A phenylalanine on one helix of the target, a DUF3791 domain-containing protein from Prevotellaceae, was the most distinctive residue of this site. The binder, a nanobody of 122 residues, gathered several side chains around its ring. All structures and binding outcomes here were predicted by computation, with no affinity measurements behind them.

Target sequence: MDKIRYINMCITQFGKAFGMPSDMSFNYLKEHKALDFIDECYAAEHLLSLDDAIHDMLIISRRNGGTI

Starting nanobody: QVQLQESGGGLVQAGGSLRLSCAASGNLDNVVLTGWYRQAPGKERELVAGINEEGGTLYADSVKGRFTISRDNAKNTVYLQMNSLKPEDTAVYYCAVIKWSTSSSSILETYWGQGTQVTVSS

Modelled complex:
Amino acid sequence: MDKIRYINMCITQFGKAFGMPSDMSFNYLKEHKALDFIDECYAAEHLLSLDDAIHDMLIISRRNGGTI
Amino acid sequence: QVQLQESGGGLVQAGGSLRLSCAASGNLDNVVLTGWYRQAPGKERELVAGINEEGGTLYADSVKGRFTISRDNAKNTVYLQMNSLKPEDTAVYYCAVIKWSTSSSSILETYWGQGTQVTVSS
Repeated sequence: MDKIRYINMCITQFGKAFGMPSDMSFNYLKEHKALDFIDECYAAEHLLSLDDAIHDMLIISRRNGGTI
Repeated sequence: QVQLQESGGGLVQAGGSLRLSCAASGNLDNVVLTGWYRQAPGKERELVAGINEEGGTLYADSVKGRFTISRDNAKNTVYLQMNSLKPEDTAVYYCAVIKWSTSSSSILETYWGQGTQVTVSS
């Protein structure tokens, strides 16, 4: 799976986990640097389960001022 | 196990206000988010507002400036104050608690209330 498709899947699956429309999920993850993390660490992250990726995005978001 | 009981729904004219309440009981350890969701007919259930254990909040863009989530820790109760209501806000509103899961099959578990109907007439 290429990086663009992977990032879009992460946005969508994070949104599904929290009941967010995709635009809300994107804005949340971008504002709290989780998308920067996924982009920078794509080589390792895309090999993990989606649950592991959601966990990592939550951790990074919380470290960067996220509510969740 | 978490039990959630919503109240405060009803019929209101556009421009009006309602306050929803959600009383929570059971095991409230490891909560990620307590929130209000809504589901209009034919649509998926969507997050409206959430509050974390530190008091941080988040809102859907469609309700910012009109809805306020708050919590009374002494009562284990979360509130949604809904002002300037619009017909588009008509939905069943659900209280939810999202927790870190102890199961190896999922990282999160979500507990739901039964829902309370909010109908906004024009």

Numbering runs sequentially along each chain, without an antibody numbering scheme. The phenylalanine was target F18, surrounded by binder V32 (CDR1), Y37 (framework), I98 and L108 (both CDR3). CDR2 lay along target R62 and the loop bearing T67 and I68, while CDR3 also reached the helix carrying target D51, H55 and L58. Each variant was built on the incumbent, the best design so far, and compared with it. Swaps always refer to the binder.

## Variant 1: V32W/L58F

Binder V32 rested on target F18, and binder L58, in CDR2, lay against target T67 and I68. Making both aromatic brought a large predicted loss of binding. No reliable pose emerged. The rings may have been too bulky, though neither swap could be blamed individually.

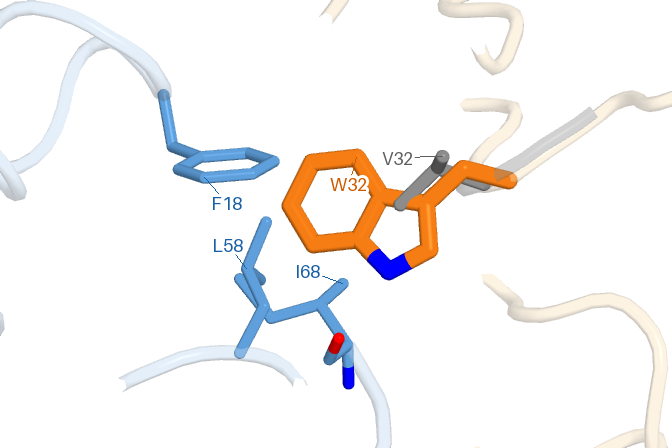
V32W is overlaid on the earlier design's pose near target F18, L58 and I68, with the old side chain gray, the new one orange and target residues blue. Here and below, any dashes link polar atoms that lie close in one sampled model; some don't hold up in repeat predictions, and the text doesn't count them.

## Variant 2: V32F/L58H

The same neighbors of target F18, T67 and I68 became phenylalanine and histidine. Predicted binding was reduced. F32 touched target F18, L58, R62 and I68, while H58 added target Y28 and a hydrogen bond to T67. However, binder L47 and N52 stopped packing against target M20 and T67, respectively, so the new contacts may have disturbed the existing fit.

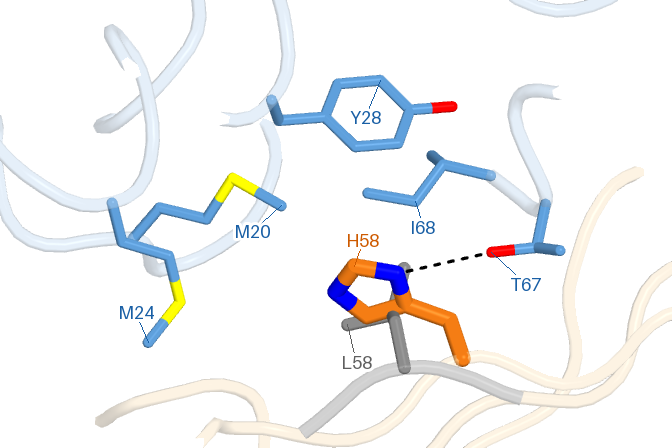
L58H is shown with target M20, M24, Y28, T67 and I68.

## Variant 3: N52D

Binder N52, in CDR2, touched target T67 and hydrogen-bonded to its backbone. Aspartate was predicted to diminish binding sharply, and the complex could not be modelled with confidence. Asparagine can donate a hydrogen bond to a backbone carbonyl, whereas charged aspartate cannot, which probably mattered here.

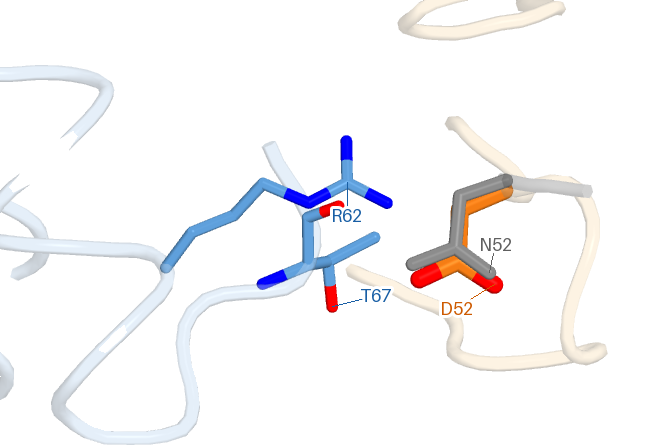
N52D is shown with target R62 and T67.

## Variant 4: L58P

Proline replaced the binder leucine that covered target T67 and I68. Predicted binding fell steeply, leaving no dependable pose. Proline restricts the backbone and lacks an amide hydrogen, so it may have distorted the strand that presented neighboring binder T57 to the target.

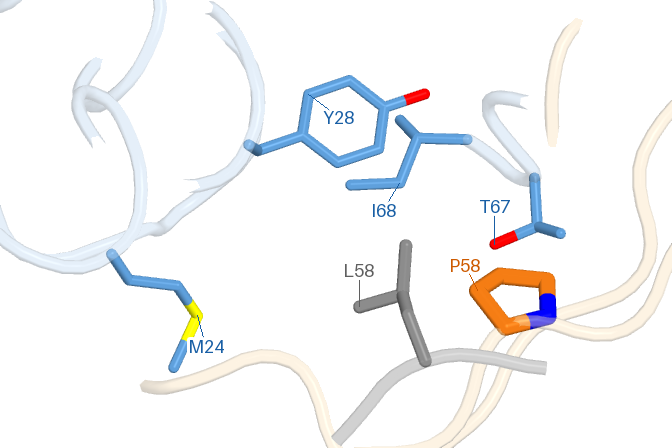
L58P is shown with target M24, Y28, T67 and I68.

## Variant 5: V32I

Binder V32, beside target F18, was lengthened by one carbon. Predicted binding was improved, and V32I entered the incumbent. I32 now leaned on target I68 instead of F18. A modest extension that kept valine's branched shape probably suited the hydrophobic space between them.

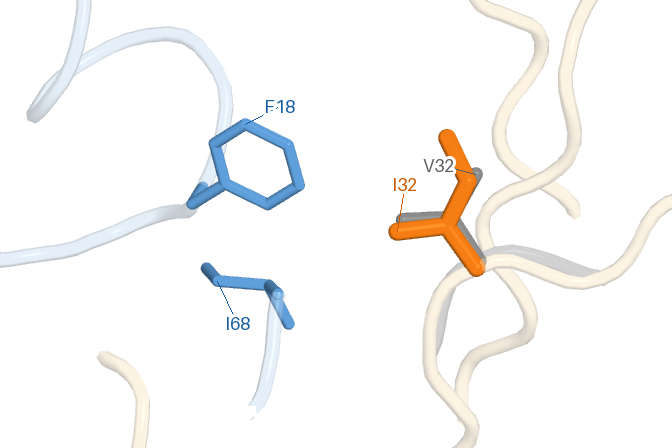
V32I is shown with target F18 and I68.

## Variant 6: G56Y/L108M

Binder G56, in CDR2, only grazed target T67, while binder L108 pressed against target F18. Their joint replacement gave a large predicted loss, with no trustworthy placement of the nanobody. Tyrosine may have strained a turn suited to glycine, or flexible methionine may have fitted the ring less well.

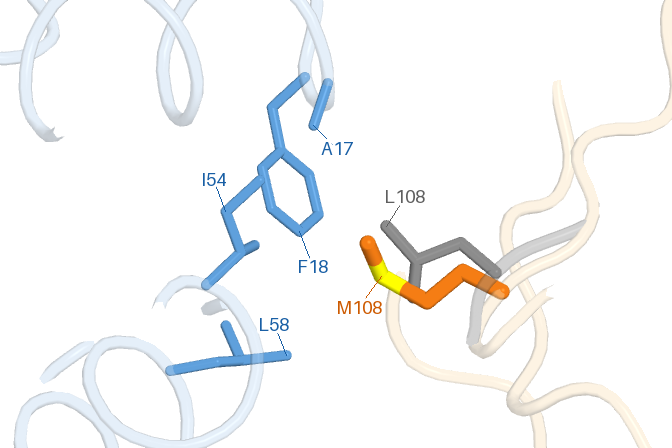
L108M is shown with target A17, F18, I54 and L58.

## Variant 7: L33G/Y59W

Binder L33, in CDR1, sat against target I68, and binder Y59, in CDR2, brushed target M24. With glycine and tryptophan in their places, predicted binding was greatly reduced. The pose became uncertain. Removing leucine plausibly left a hydrophobic gap, although the tryptophan could also have contributed.

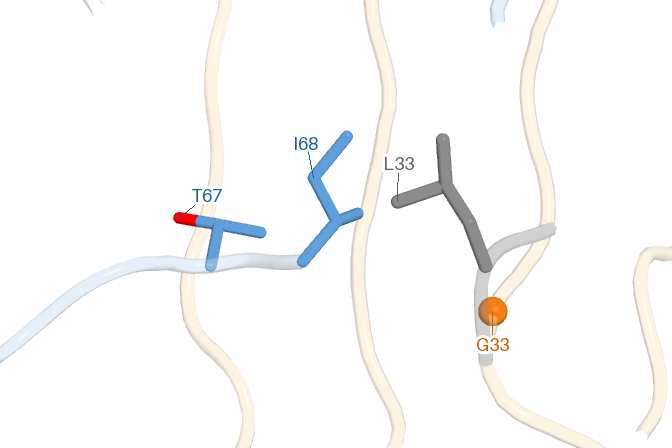
L33G is overlaid on the earlier design's pose beside target T67 and I68.

## Variant 8: T57I/I107M

Binder T57, in CDR2, had a backbone hydrogen bond with target T67, and binder I107, in CDR3, lay across target D51, I54 and H55. The two swaps were predicted to diminish binding substantially. I57 kept the backbone bond, but M107 no longer met I54. Losing that contact, or threonine's hydroxyl, may have been costly.

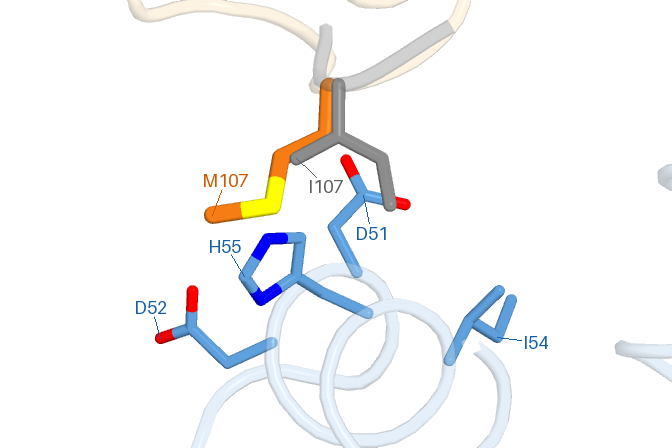
I107M is shown with target D51, D52, I54 and H55.

## Variant 9: L58H/L108S

Histidine replaced binder L58 beside target T67 and I68, and serine replaced binder L108 beside target F18. A large predicted loss followed. H58 again reached target Y28 and hydrogen-bonded to T67, with the same packing losses at binder L47 and N52. S108 left F18 and scarcely reached target A17. Uncovering the ring was a likely cost, though the histidine confounded the comparison.

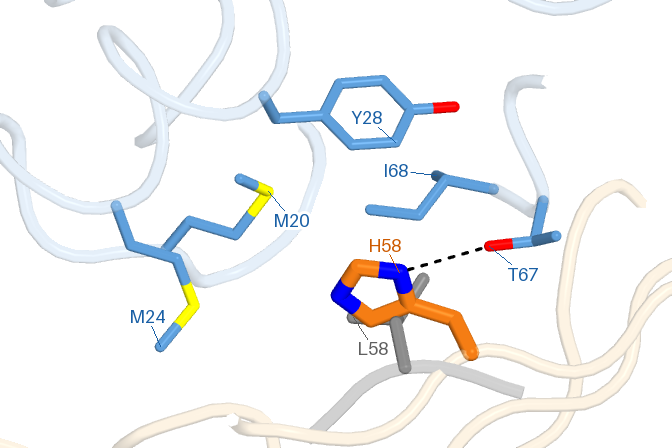
L58H is shown with target M20, M24, Y28, T67 and I68.

## Variant 10: L58I/I107P

Binder L58 contacted target T67 and I68, while binder I107 spanned target D51, I54 and H55. Isoleucine and proline at these positions reduced predicted binding severely. I58 added target M24 and Y28, but P107 lost target I54. Proline may also have constrained CDR3 unfavorably, although its effect was not isolated.

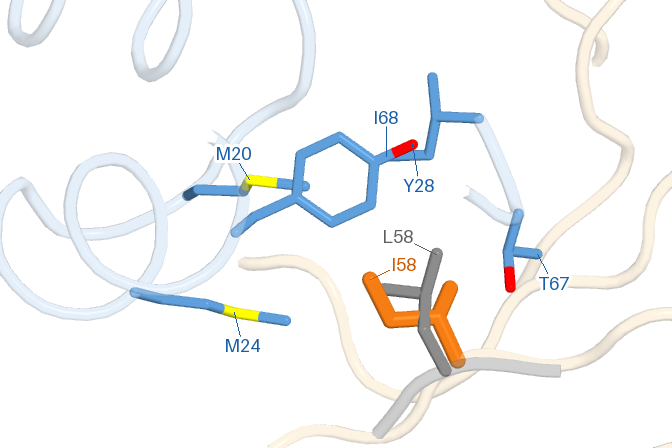
L58I is shown with target M20, M24, Y28, T67 and I68.

## Variant 11: L33F

Binder L33, in contact with target I68, was enlarged to phenylalanine. The predicted loss was large. F33 still met I68, but binder I32 was parted from it, binder I107 left target I54, and the salt bridge to target R62 passed from binder E54 to E53. The ring seemed to crowd its neighbors out of position.

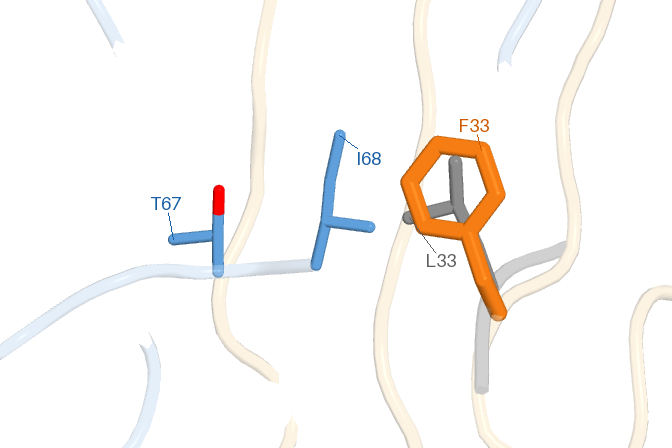
L33F is shown with target T67 and I68.

## Variant 12: E54D/G56P

In CDR2, binder E54 formed a salt bridge with target R62, and G56 skimmed target T67. Aspartate and proline were predicted to diminish binding greatly. Both the bridge and the glancing contact survived, so contacts did not explain the result. Strain from proline in the turn was one possibility.

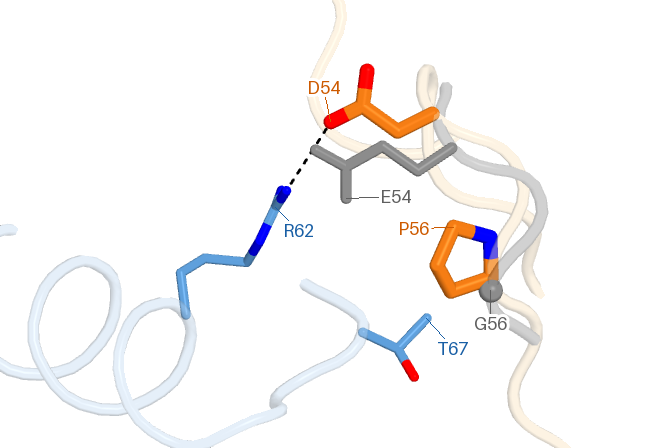
E54D/G56P is shown with target R62 and T67.

## Variant 13: W100Y/S106R

In CDR3, binder W100 lay against target H55 and L58, while S106 hardly reached target D51. This pair produced a predicted gain and was carried forward. Y100 kept both partners, and R106 remained at the fringe of D51. Binder I32 regained target F18, and binder I107 acquired a backbone hydrogen bond to D51 while leaving target I54. The smaller ring or the positive charge near an acidic patch could have helped.

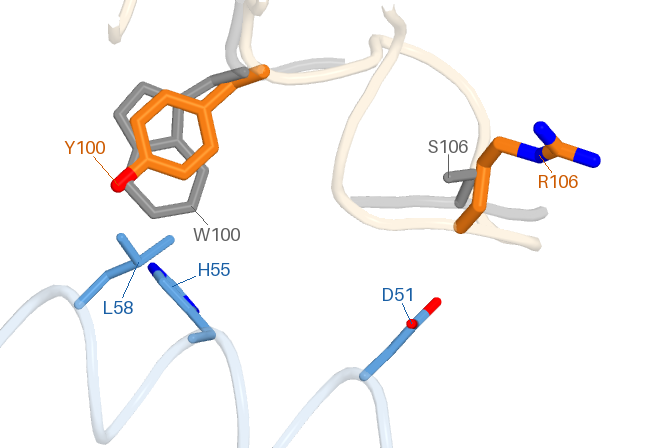
W100Y/S106R is shown with target D51, H55 and L58.

## Variant 14: I98L

Binder I98, against target F18, was exchanged for its isomer leucine. Predicted binding was heavily reduced. L98 still touched F18, and binder R106 gained a salt bridge to target D52, but binder I32 lost F18, binder L58 lost target I68, and the backbone bond of binder I107 disappeared. Moving one branch point apparently unsettled the surrounding packing.

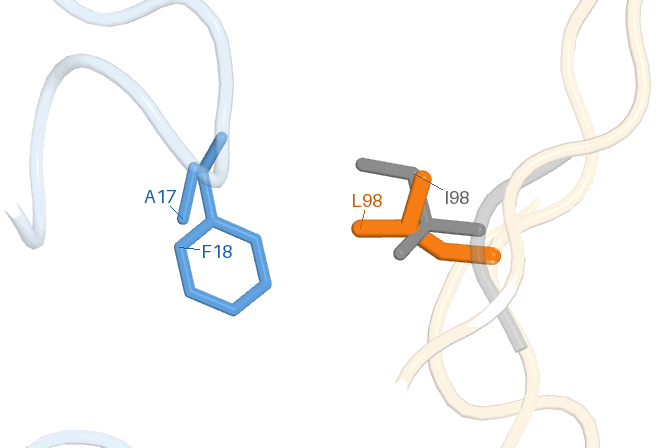
I98L is shown with target A17 and F18.

## Variant 15: T102S

Binder T102, in CDR3, had no persistent contact with the target. Serine was predicted to boost binding and joined the incumbent. S102 also stayed clear of the target, but binder Y100 now hydrogen-bonded to target H55, and binder R106 formed a salt bridge with target D52. Binder I107 largely withdrew from target D51 and H55. Removing a methyl group probably let the loop settle differently.

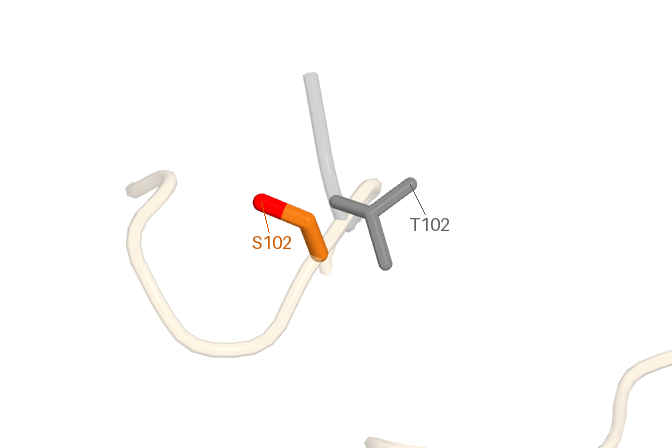
T102S is shown, with no target residue near enough to draw.

## Variant 16: I107H

Binder I107, by now only brushing target D51, became histidine. Predicted binding was essentially unchanged, and the incumbent stayed. H107 lay against D51 and hydrogen-bonded to it. At the interface edge, such a bond may do little more than replace one with water.

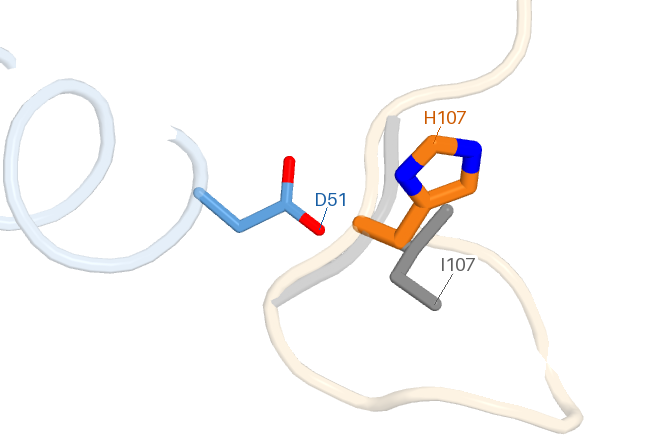
I107H is shown with target D51.

## Variant 17: T57Q

Glutamine replaced binder T57, whose backbone bonded to target T67. Predicted binding stayed about level, so the swap was not kept. The bond persisted, as expected for a main-chain interaction, and new contacts from binder L58 to target M24 and Y28 brought no evident benefit.

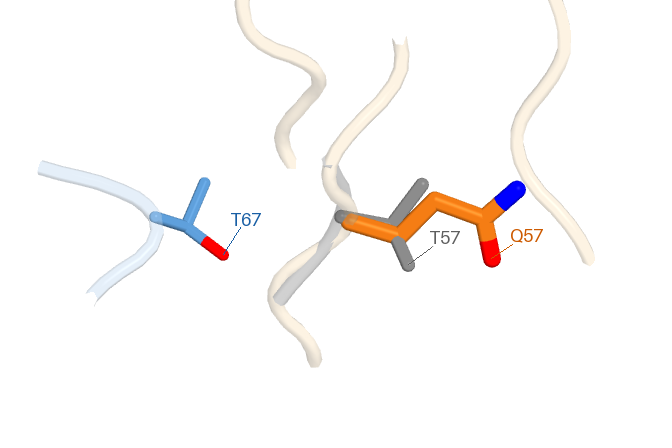
T57Q is shown with target T67.

## Variant 18: R106S

Binder R106, which lay against target H55 and D52 and formed a salt bridge with the latter, was returned to serine. The result was a large predicted loss. S106 merely grazed target D51, and binder Y100 traded its hydrogen bond to H55 for nonpolar contacts. Arginine thus appeared to supply a charge pair and to steady the loop.

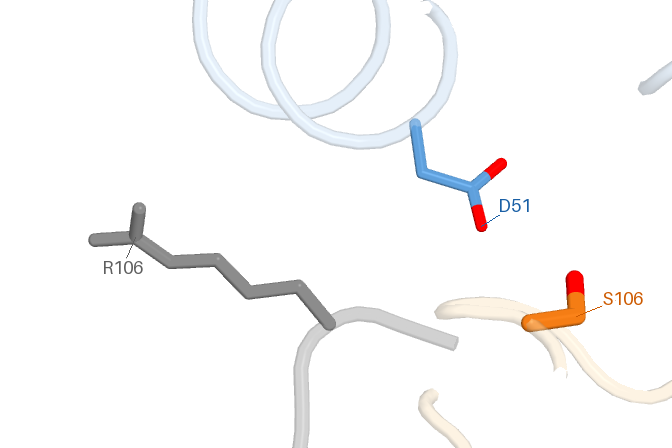
R106S is shown near target D51, with the old binder overlaid on the new pose.

## The final design

Variant 15, carrying V32I/W100Y/T102S/S106R, was best overall. Its interface was confidently modelled, and its predicted binding was greatly improved over the start.

Final nanobody: QVQLQESGGGLVQAGGSLRLSCAASGNLDNVILTGWYRQAPGKERELVAGINEEGGTLYADSVKGRFTISRDNAKNTVYLQMNSLKPEDTAVYYCAVIKYSSSSSRILETYWGQGTQVTVSS

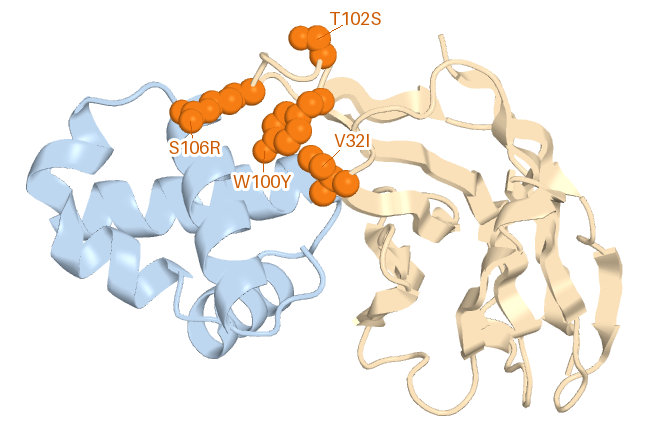
The whole final complex is shown with the target pale blue, the binder pale orange and side chains differing from the start as orange spheres.

The predictions favored closely fitted aliphatic side chains around target F18 and I68: isoleucine at binder positions 32 and 98, and leucine at 33, 58 and 108. Binder Y37, L47, N52 and T57 supplied hydrogen bonds to the target backbone, with a neutral amide preferred at 52 and polar glutamine tolerated at 57. Binder E54 paired with target R62, although its contribution was never isolated. In CDR3, the preferred arrangement set R106 against target D52 and Y100 against target H55, apparently helped by the small S102.

The predictions disfavored aspartate at binder 52, proline at 58, phenylalanine at 33, leucine at 98 and the loss of arginine at 106. Aromatics at 32 and replacements of G56 or L108 also accompanied predicted losses, though only in paired swaps. Overall, preserving the fit around target F18 and I68 seemed to count for more than adding contacts.